# An antibody Fv against a Paenibacillaceae NERD domain-containing protein

A tryptophan on one of the target's strands lay beneath the starting antibody's light chain, while a leucine-rich heavy-chain loop reached across neighbouring strands. The target was a NERD domain-containing protein from Paenibacillaceae, possibly a single domain of it. All structures and binding effects here came from computation, not measurement.

Target: MERLADWLKRELKLDTVRFVERQTHGHLLRGNVQGRDIDLLVISSGHVWVKHPAARSWSTTGIYVPERVGF

Starting Fv: VH: QVQLVQSGAEVKKPGASVKVSCKASGYTSTSYNLSWVRQAPGQGIEWMGWIHLSDGDTNYAQKVQGRVTMTTDRSTSTAYMDLRSLRSDDTAVYYCARIVLDLLLLLDGGDGKYVWGQGTTVTVSS VL: DVVMTQSPLSLPVTLGQPASISCRSSQSLVRGDGLSQLNWFQQRPGQSPRRLIYKTSDRDSGVPDRFSGSGSGTDFTLKISRVEAEDVGFYYCMQDVEGPYTFGGGTKVEIK

The two are predicted to dock like this:
Amino acid sequence: MERLADWLKRELKLDTVRFVERQTHGHLLRGNVQGRDIDLLVISSGHVWVKHPAARSWSTTGIYVPERVGF
Amino acid sequence: QVQLVQSGAEVKKPGASVKVSCKASGYTSTSYNLSWVRQAPGQGIEWMGWIHLSDGDTNYAQKVQGRVTMTTDRSTSTAYMDLRSLRSDDTAVYYCARIVLDLLLLLDGGDGKYVWGQGTTVTVSS
Amino acid sequence: DVVMTQSPLSLPVTLGQPASISCRSSQSLVRGDGLSQLNWFQQRPGQSPRRLIYKTSDRDSGVPDRFSGSGSGTDFTLKISRVEAEDVGFYYCMQDVEGPYTFGGGTKVEIK
Repeated sequence: MERLADWLKRELKLDTVRFVERQTHGHLLRGNVQGRDIDLLVISSGHVWVKHPAARSWSTTGIYVPERVGF
Repeated sequence: QVQLVQSGAEVKKPGASVKVSCKASGYTSTSYNLSWVRQAPGQGIEWMGWIHLSDGDTNYAQKVQGRVTMTTDRSTSTAYMDLRSLRSDDTAVYYCARIVLDLLLLLDGGDGKYVWGQGTTVTVSS
Repeated sequence: DVVMTQSPLSLPVTLGQPASISCRSSQSLVRGDGLSQLNWFQQRPGQSPRRLIYKTSDRDSGVPDRFSGSGSGTDFTLKISRVEAEDVGFYYCMQDVEGPYTFGGGTKVEIK
């Protein structure tokens, strides 16, 4: 999980990233950019989705986490 | 505002290769996937593959696997799609496309935008 | 790969009349929050594609409200409430839930 969080932090230029929990469809993480929280979801294909914590639906980033990261 | 500008039209013979370029103007340091698609005359859009701009990782459509190489040159903000062993059914308009995502705008209720190049016509004929 | 199937493939319409395009995916496009993630693109003659609808029903910036999207799971619809001359072209559904991203075969809208 630390490798995934570190990769996401660098790729998305976030100030912080932490693992929150494993969900049915992927890994939920919480990031922060300029004092604002953002939810991150990485599904089994490595596809990264983001949203405002209060939003109802996820937005695609078009990013896939490389398998070498190990998630 | 990001724009994708592609290289000019190409006329090729069967068996040749073509290399299409896609240069980003207004390029952000954020590194995302760049997709390549094509559209044959009178046909729909066919996905060819993507390249992850930060590490050069690629994923190619099975139909073109073994004939395509996608690369990037970060110093010029340019991506390339090289298609080899051309056949007449490779005649198409080739597009690059990517999502431009601003996380701060997303947090204010926005979403990422798909940005498309203007297209590059490749004609393969004898 | 997720297969996207559109119908009809050709849709001649009369100016000012409605148009409806169907898209079916071979797999559910539902995300972990229960919402479906389907895009619609428009390609006018001689132009690059442009996104009209994302997240099944949300209009992209600058898209007229005569365009609406609906559906869930595997079945989706794009509607144009009153077709205008500028709406001529191809329309594609597209999924970006699973890699590789895949498009429907397209629907050609033309004025009869």

H: and L: mark the antibody's heavy and light chains, each numbered sequentially. Residues without a prefix belong to the target.

## The heavy-chain loop over I38

The first mutant was H:S29I + H:S54D + H:L103R + L:E98Q. H:L103, in CDR-H3, had rested on I38, while H:S29 grazed K13, H:S54 grazed E11, and L:E98 grazed S45 and Y64. Predicted binding was sharply reduced, and no reliable pose emerged. Arginine may have been a poor partner for nonpolar I38.

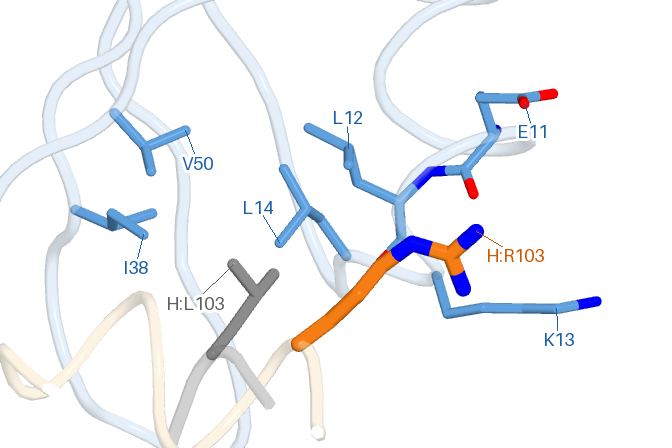
H:L103R near L14 and I38, laid onto the earlier pose, with the old side chain gray, the new one orange and target residues blue. Each close-up shows one of several predicted models, with close polar atoms joined by dashes; the text goes by what most predictions agree on, which may be fewer bonds.

H:D55I + H:L107Y + H:D111H + L:K55Y altered the H:D55 salt bridge to R68, the hydrogen bonds from H:D111 and L:K55 to S59, and H:L107, which lay against R36, I38 and H52. Computed binding went down steeply. Without a dependable pose, the loss of several polar partners was only a plausible explanation.

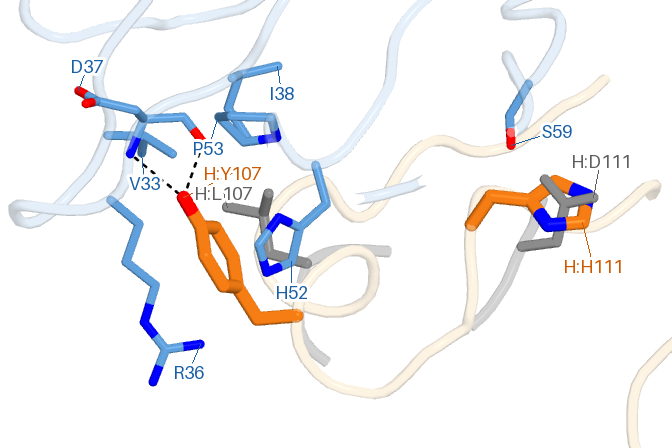
H:L107Y and H:D111H with R36, I38, H52 and S59.

In H:Y32L + H:L103F + H:D108P + L:G32E, the original residues had touched I63, I38, R36 and, faintly, H25, respectively. This mutant was far inferior by the score and could not be placed with confidence. Proline could not form aspartate's salt bridge to R36 and may also have distorted the loop.

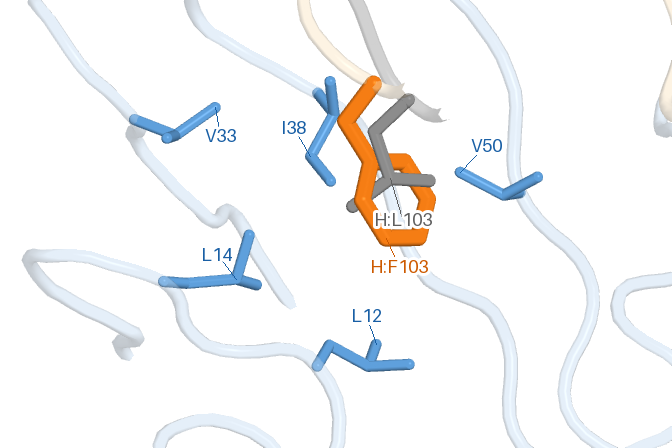
H:L103F near L14, V33 and I38.

H:Y32L + H:L107I + L:E98V revisited the contacts with I63, the R36–I38–H52 surface and the fringe at Y64. It was predicted to weaken binding greatly. The pose was again uncertain, so contacts could not explain the loss.

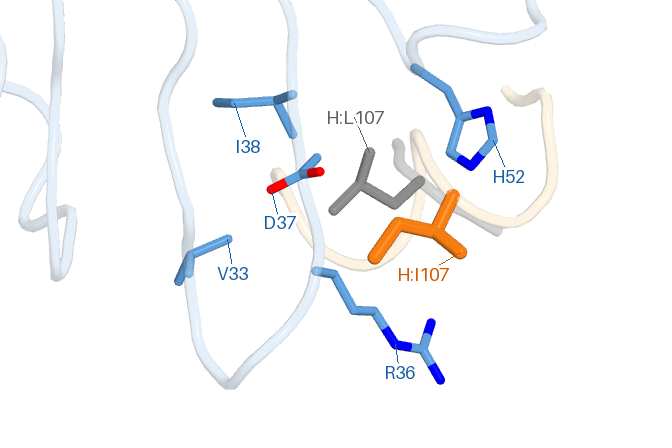
H:L107I beside R36, I38 and H52.

## The W49 patch and the R36 edge

Next came H:G112P + L:R31F + L:Q37K. The glycine had no lasting contact, L:R31 in CDR-L1 leaned on W49, and L:Q37 touched W49 and hydrogen-bonded to the W58 backbone. The combination was predicted to strengthen binding and became the best design so far. L:F31 spread across L41, I43, W49 and W58, a hydrophobic patch that probably suited a ring better than a charge. L:K37 kept glutamine's contacts and H:P112 met S59, so credit could not be assigned to one replacement.

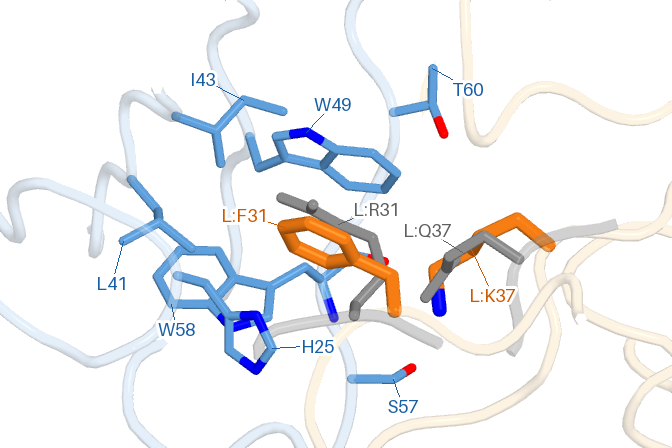
L:R31F and L:Q37K with L41, I43, W49 and W58.

H:S54M + H:L107E changed a serine that brushed E11 and R68, and the leucine whose backbone hydrogen-bonded to R36. Predicted binding was reduced. H:M54 found no partner. H:E107 formed a salt bridge with R36, but the H:D108 bridge, the backbone bond and the I38 contact disappeared. The new charge apparently displaced an existing pairing while sacrificing packing.

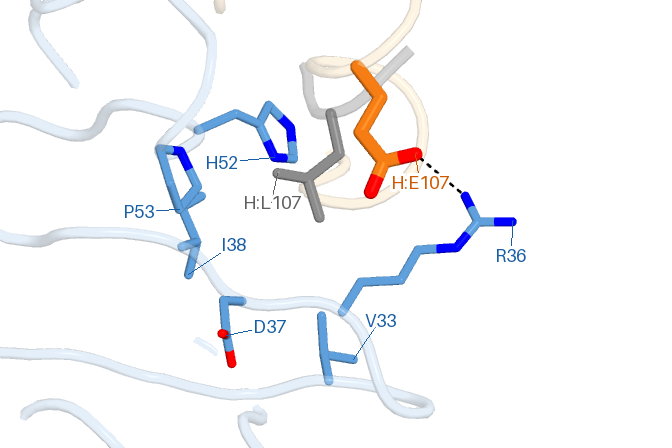
H:L107E beside R36, I38 and H52.

H:N33R + H:L106F + H:L107F + L:F31M replaced residues that had met G62, V50 and K51, the R36 edge, and the W49 patch, respectively. Computed binding went down. Both new rings packed broadly and H:R33 reached Y64, but L:M31 retained only W49, and R36 lost its salt bridge and the backbone bond. Those losses may have outweighed the added packing.

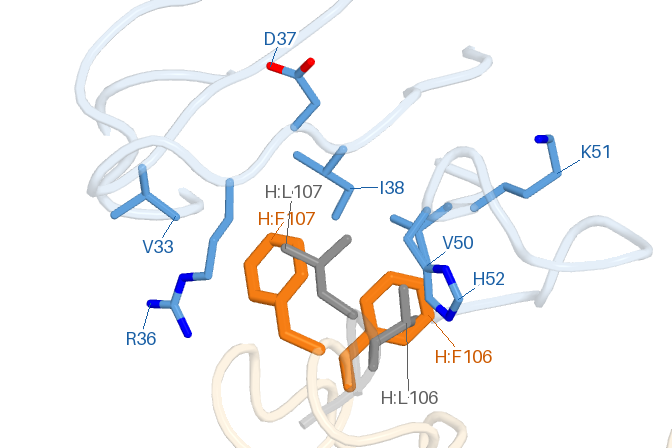
H:L106F and H:L107F among R36, I38, V50 and H52.

H:L103Y + H:L106Y + H:L107F + L:F31Y put aromatics in place of the leucines on L14, I38, V50, K51 and R36, and added a hydroxyl over W49. The result was inferior by the score. L:Y31 preserved the patch contacts, and the heavy-chain tyrosines hydrogen-bonded to the backbones of L12 and V50. Yet both polar links to R36 vanished again, suggesting that bulk disturbed the loop's fit.

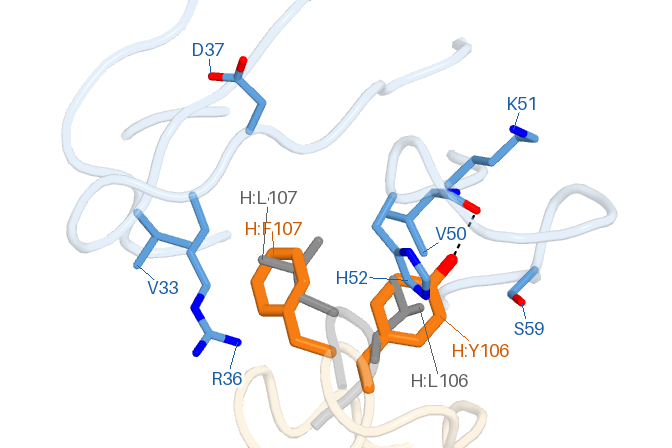
H:L106Y and H:L107F near R36, V50, K51 and H52.

Before H:D55N + H:L103K + L:F31L + L:G99A, the aspartate paired with R68, the leucine covered L14 and I38, the ring filled the W49 patch, and the glycine skimmed Y64. The mutant was predicted to diminish binding. L:A99 settled on Y64, but the R68 bridge was gone, H:K103 left its hydrophobic partners, and L:L31 missed I43. Any of these could have contributed.

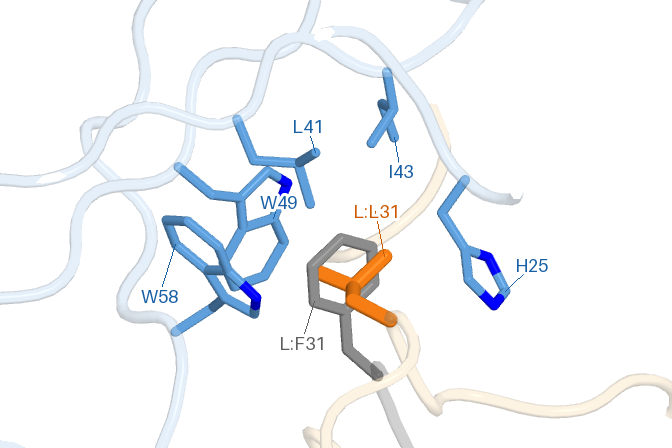
L:F31L with L41, I43, W49 and W58.

## The rim and the neighbouring loop contacts

H:S29Y + H:S54V + H:D57T + L:L35V worked at the margins. H:S29 had no stable contact, H:S54 and H:D57 only skirted E11, R68 and P66, and L:L35 lay on R56. Predicted binding was improved, making this the best design so far. L:V35 now touched S57, while the new heavy-chain residues held no persistent contact. The contacts did not explain the gain.

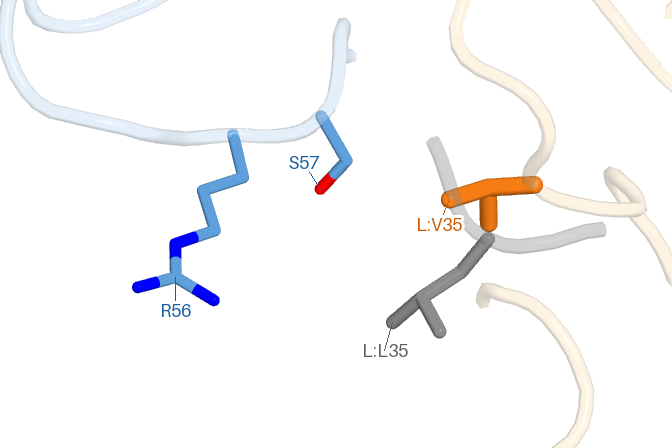
L:L35V beside R56 and S57.

H:L107D + L:E98L exchanged the leucine on R36, I38 and H52, along with a glutamate that stood clear of the target. It was predicted to weaken binding. H:D107 hydrogen-bonded to H52 but abandoned R36 and I38, and L:L98 touched nothing consistently. Aspartate was probably too short and polar to cover that surface.

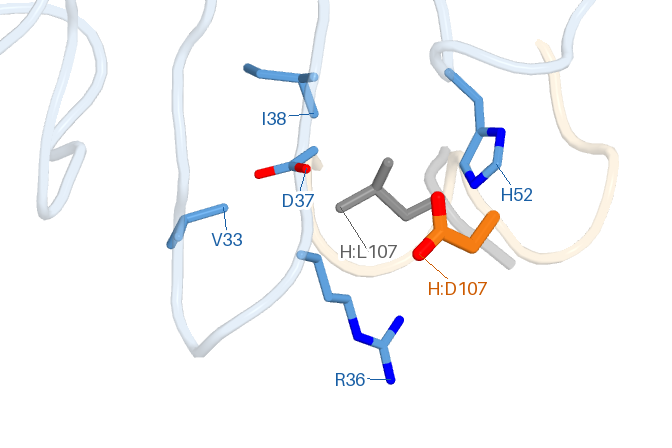
H:L107D near R36, I38 and H52.

In H:Y29F + H:Y32L + H:L101F + L:G32A, H:Y29 had been unengaged, H:Y32 sat on I63, H:L101 on V50 and T61, and L:G32 just reached H25. This mutant proved inferior by the score. H:L32 added E11, H:F101 traded V50 for L12, and L:A32 rested on H25, while L:D96 lost T60. These mixed changes offered no clear cause.

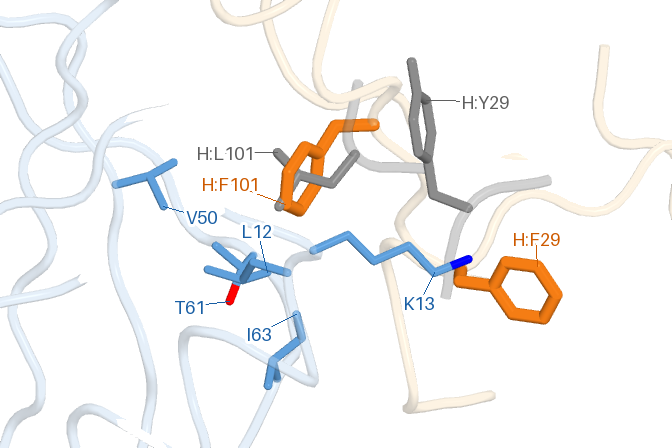
H:L101F and H:Y29F near L12, V50, T61 and I63.

H:S31D + H:L107F involved a serine grazing E11 and, again, the leucine at R36. Computed binding went down. The ring added V33, but the backbone bond to R36 and the H:D108 salt bridge were lost, as in every mutant carrying H:F107. The ring probably shifted the loop, though placing H:D31 near acidic E11 may also have hurt.

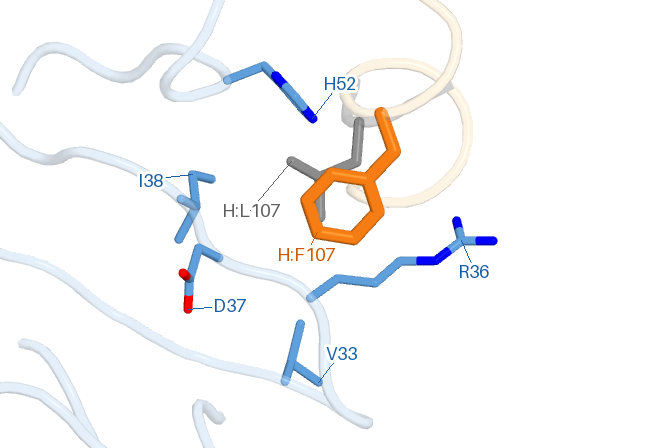
H:L107F with V33, R36, I38 and H52.

H:L106S + L:F31W + L:Y101F changed the residues on K51, the W49 patch and H47. Predicted binding was greatly reduced. H:S106 left K51, L:W31 missed I43, and L:F101 could not hydrogen-bond to H47. H:L107 also lost H52 and H:D108 lost R36, hinting that the small serine left the loop poorly supported.

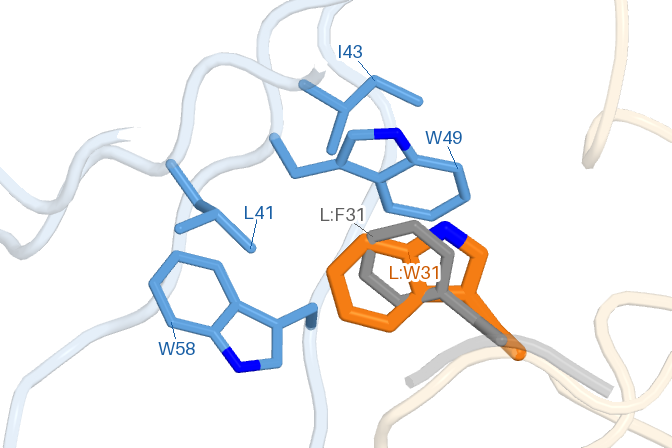
L:F31W against L41, I43, W49 and W58.

H:V54H + H:L106Y + L:Y101S replaced an unengaged valine, the leucine on K51, and the CDR-L3 tyrosine bonded to H47. It was predicted to diminish binding. H:Y106 packed widely and hydrogen-bonded to the H52 backbone, but neither H:H54 nor L:S101 held a contact. Losing H47 may have cost more than the new ring supplied.

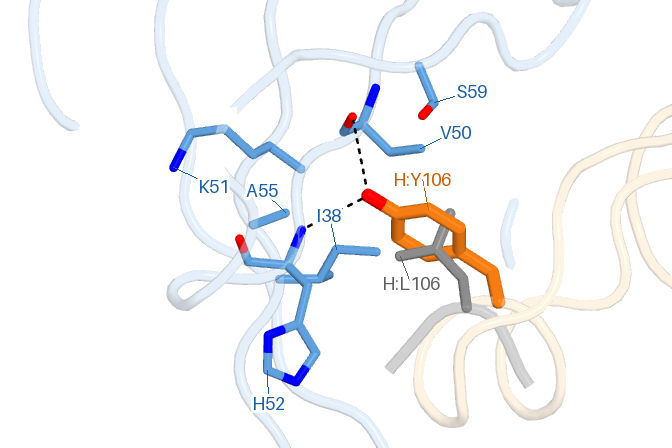
H:L106Y among I38, V50, K51 and H52.

L:G32V + L:D58N changed a glycine that scarcely met H25 and an aspartate away from the interface. The pair was predicted to boost binding and was kept. L:V32 packed against H25, while L:N58 remained out of contact. Added nonpolar contact beside the W49 patch was the likelier reason, although removing a charge could also have mattered.

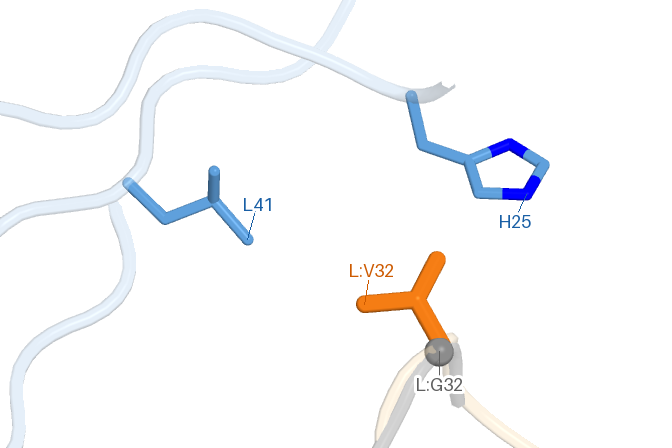
L:G32V beside H25 and L41.

## What the target wants from a binder

That last mutant was the best overall, far superior to the start by the score, with a confidently modelled interface. It carried H:S29Y + H:S54V + H:D57T + H:G112P + L:R31F + L:G32V + L:L35V + L:Q37K + L:D58N. In this model, H:Y29 also reached E11, L12 and I63, and H:V54 lay on P66.

Final Fv: VH: QVQLVQSGAEVKKPGASVKVSCKASGYTYTSYNLSWVRQAPGQGIEWMGWIHLVDGTTNYAQKVQGRVTMTTDRSTSTAYMDLRSLRSDDTAVYYCARIVLDLLLLLDGGDPKYVWGQGTTVTVSS VL: DVVMTQSPLSLPVTLGQPASISCRSSQSLVFVDGVSKLNWFQQRPGQSPRRLIYKTSNRDSGVPDRFSGSGSGTDFTLKISRVEAEDVGFYYCMQDVEGPYTFGGGTKVEIK

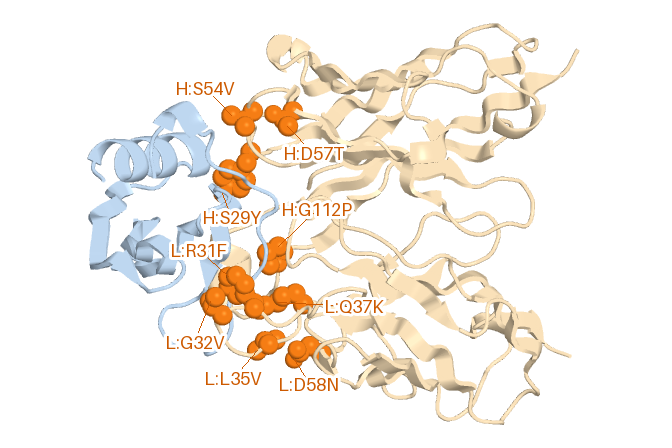
The final complex, with the target pale blue, the antibody pale orange and the side chains that differ from the start as orange spheres.

The predictions favored phenylalanine at L:31 over L41, I43, W49 and W58, with a valine beside it on H25. They favored leucines at H:103, H:106 and H:107 along L14, I38, V50, K51 and H52, leaving the H:107 backbone and H:D108 paired with R36. The best design also kept polar partners for H47 (L:Y101), S59 (H:D111 and L:K55) and the W58 backbone (L:K37).

Because replacements always came in groups, these preferences remained inferences. The predictions argued against charged residues at H:103 or H:107, aromatics in place of the CDR-H3 leucines, removing the L:Y101 hydroxyl, and extra packing gained at the expense of the bonds to R36.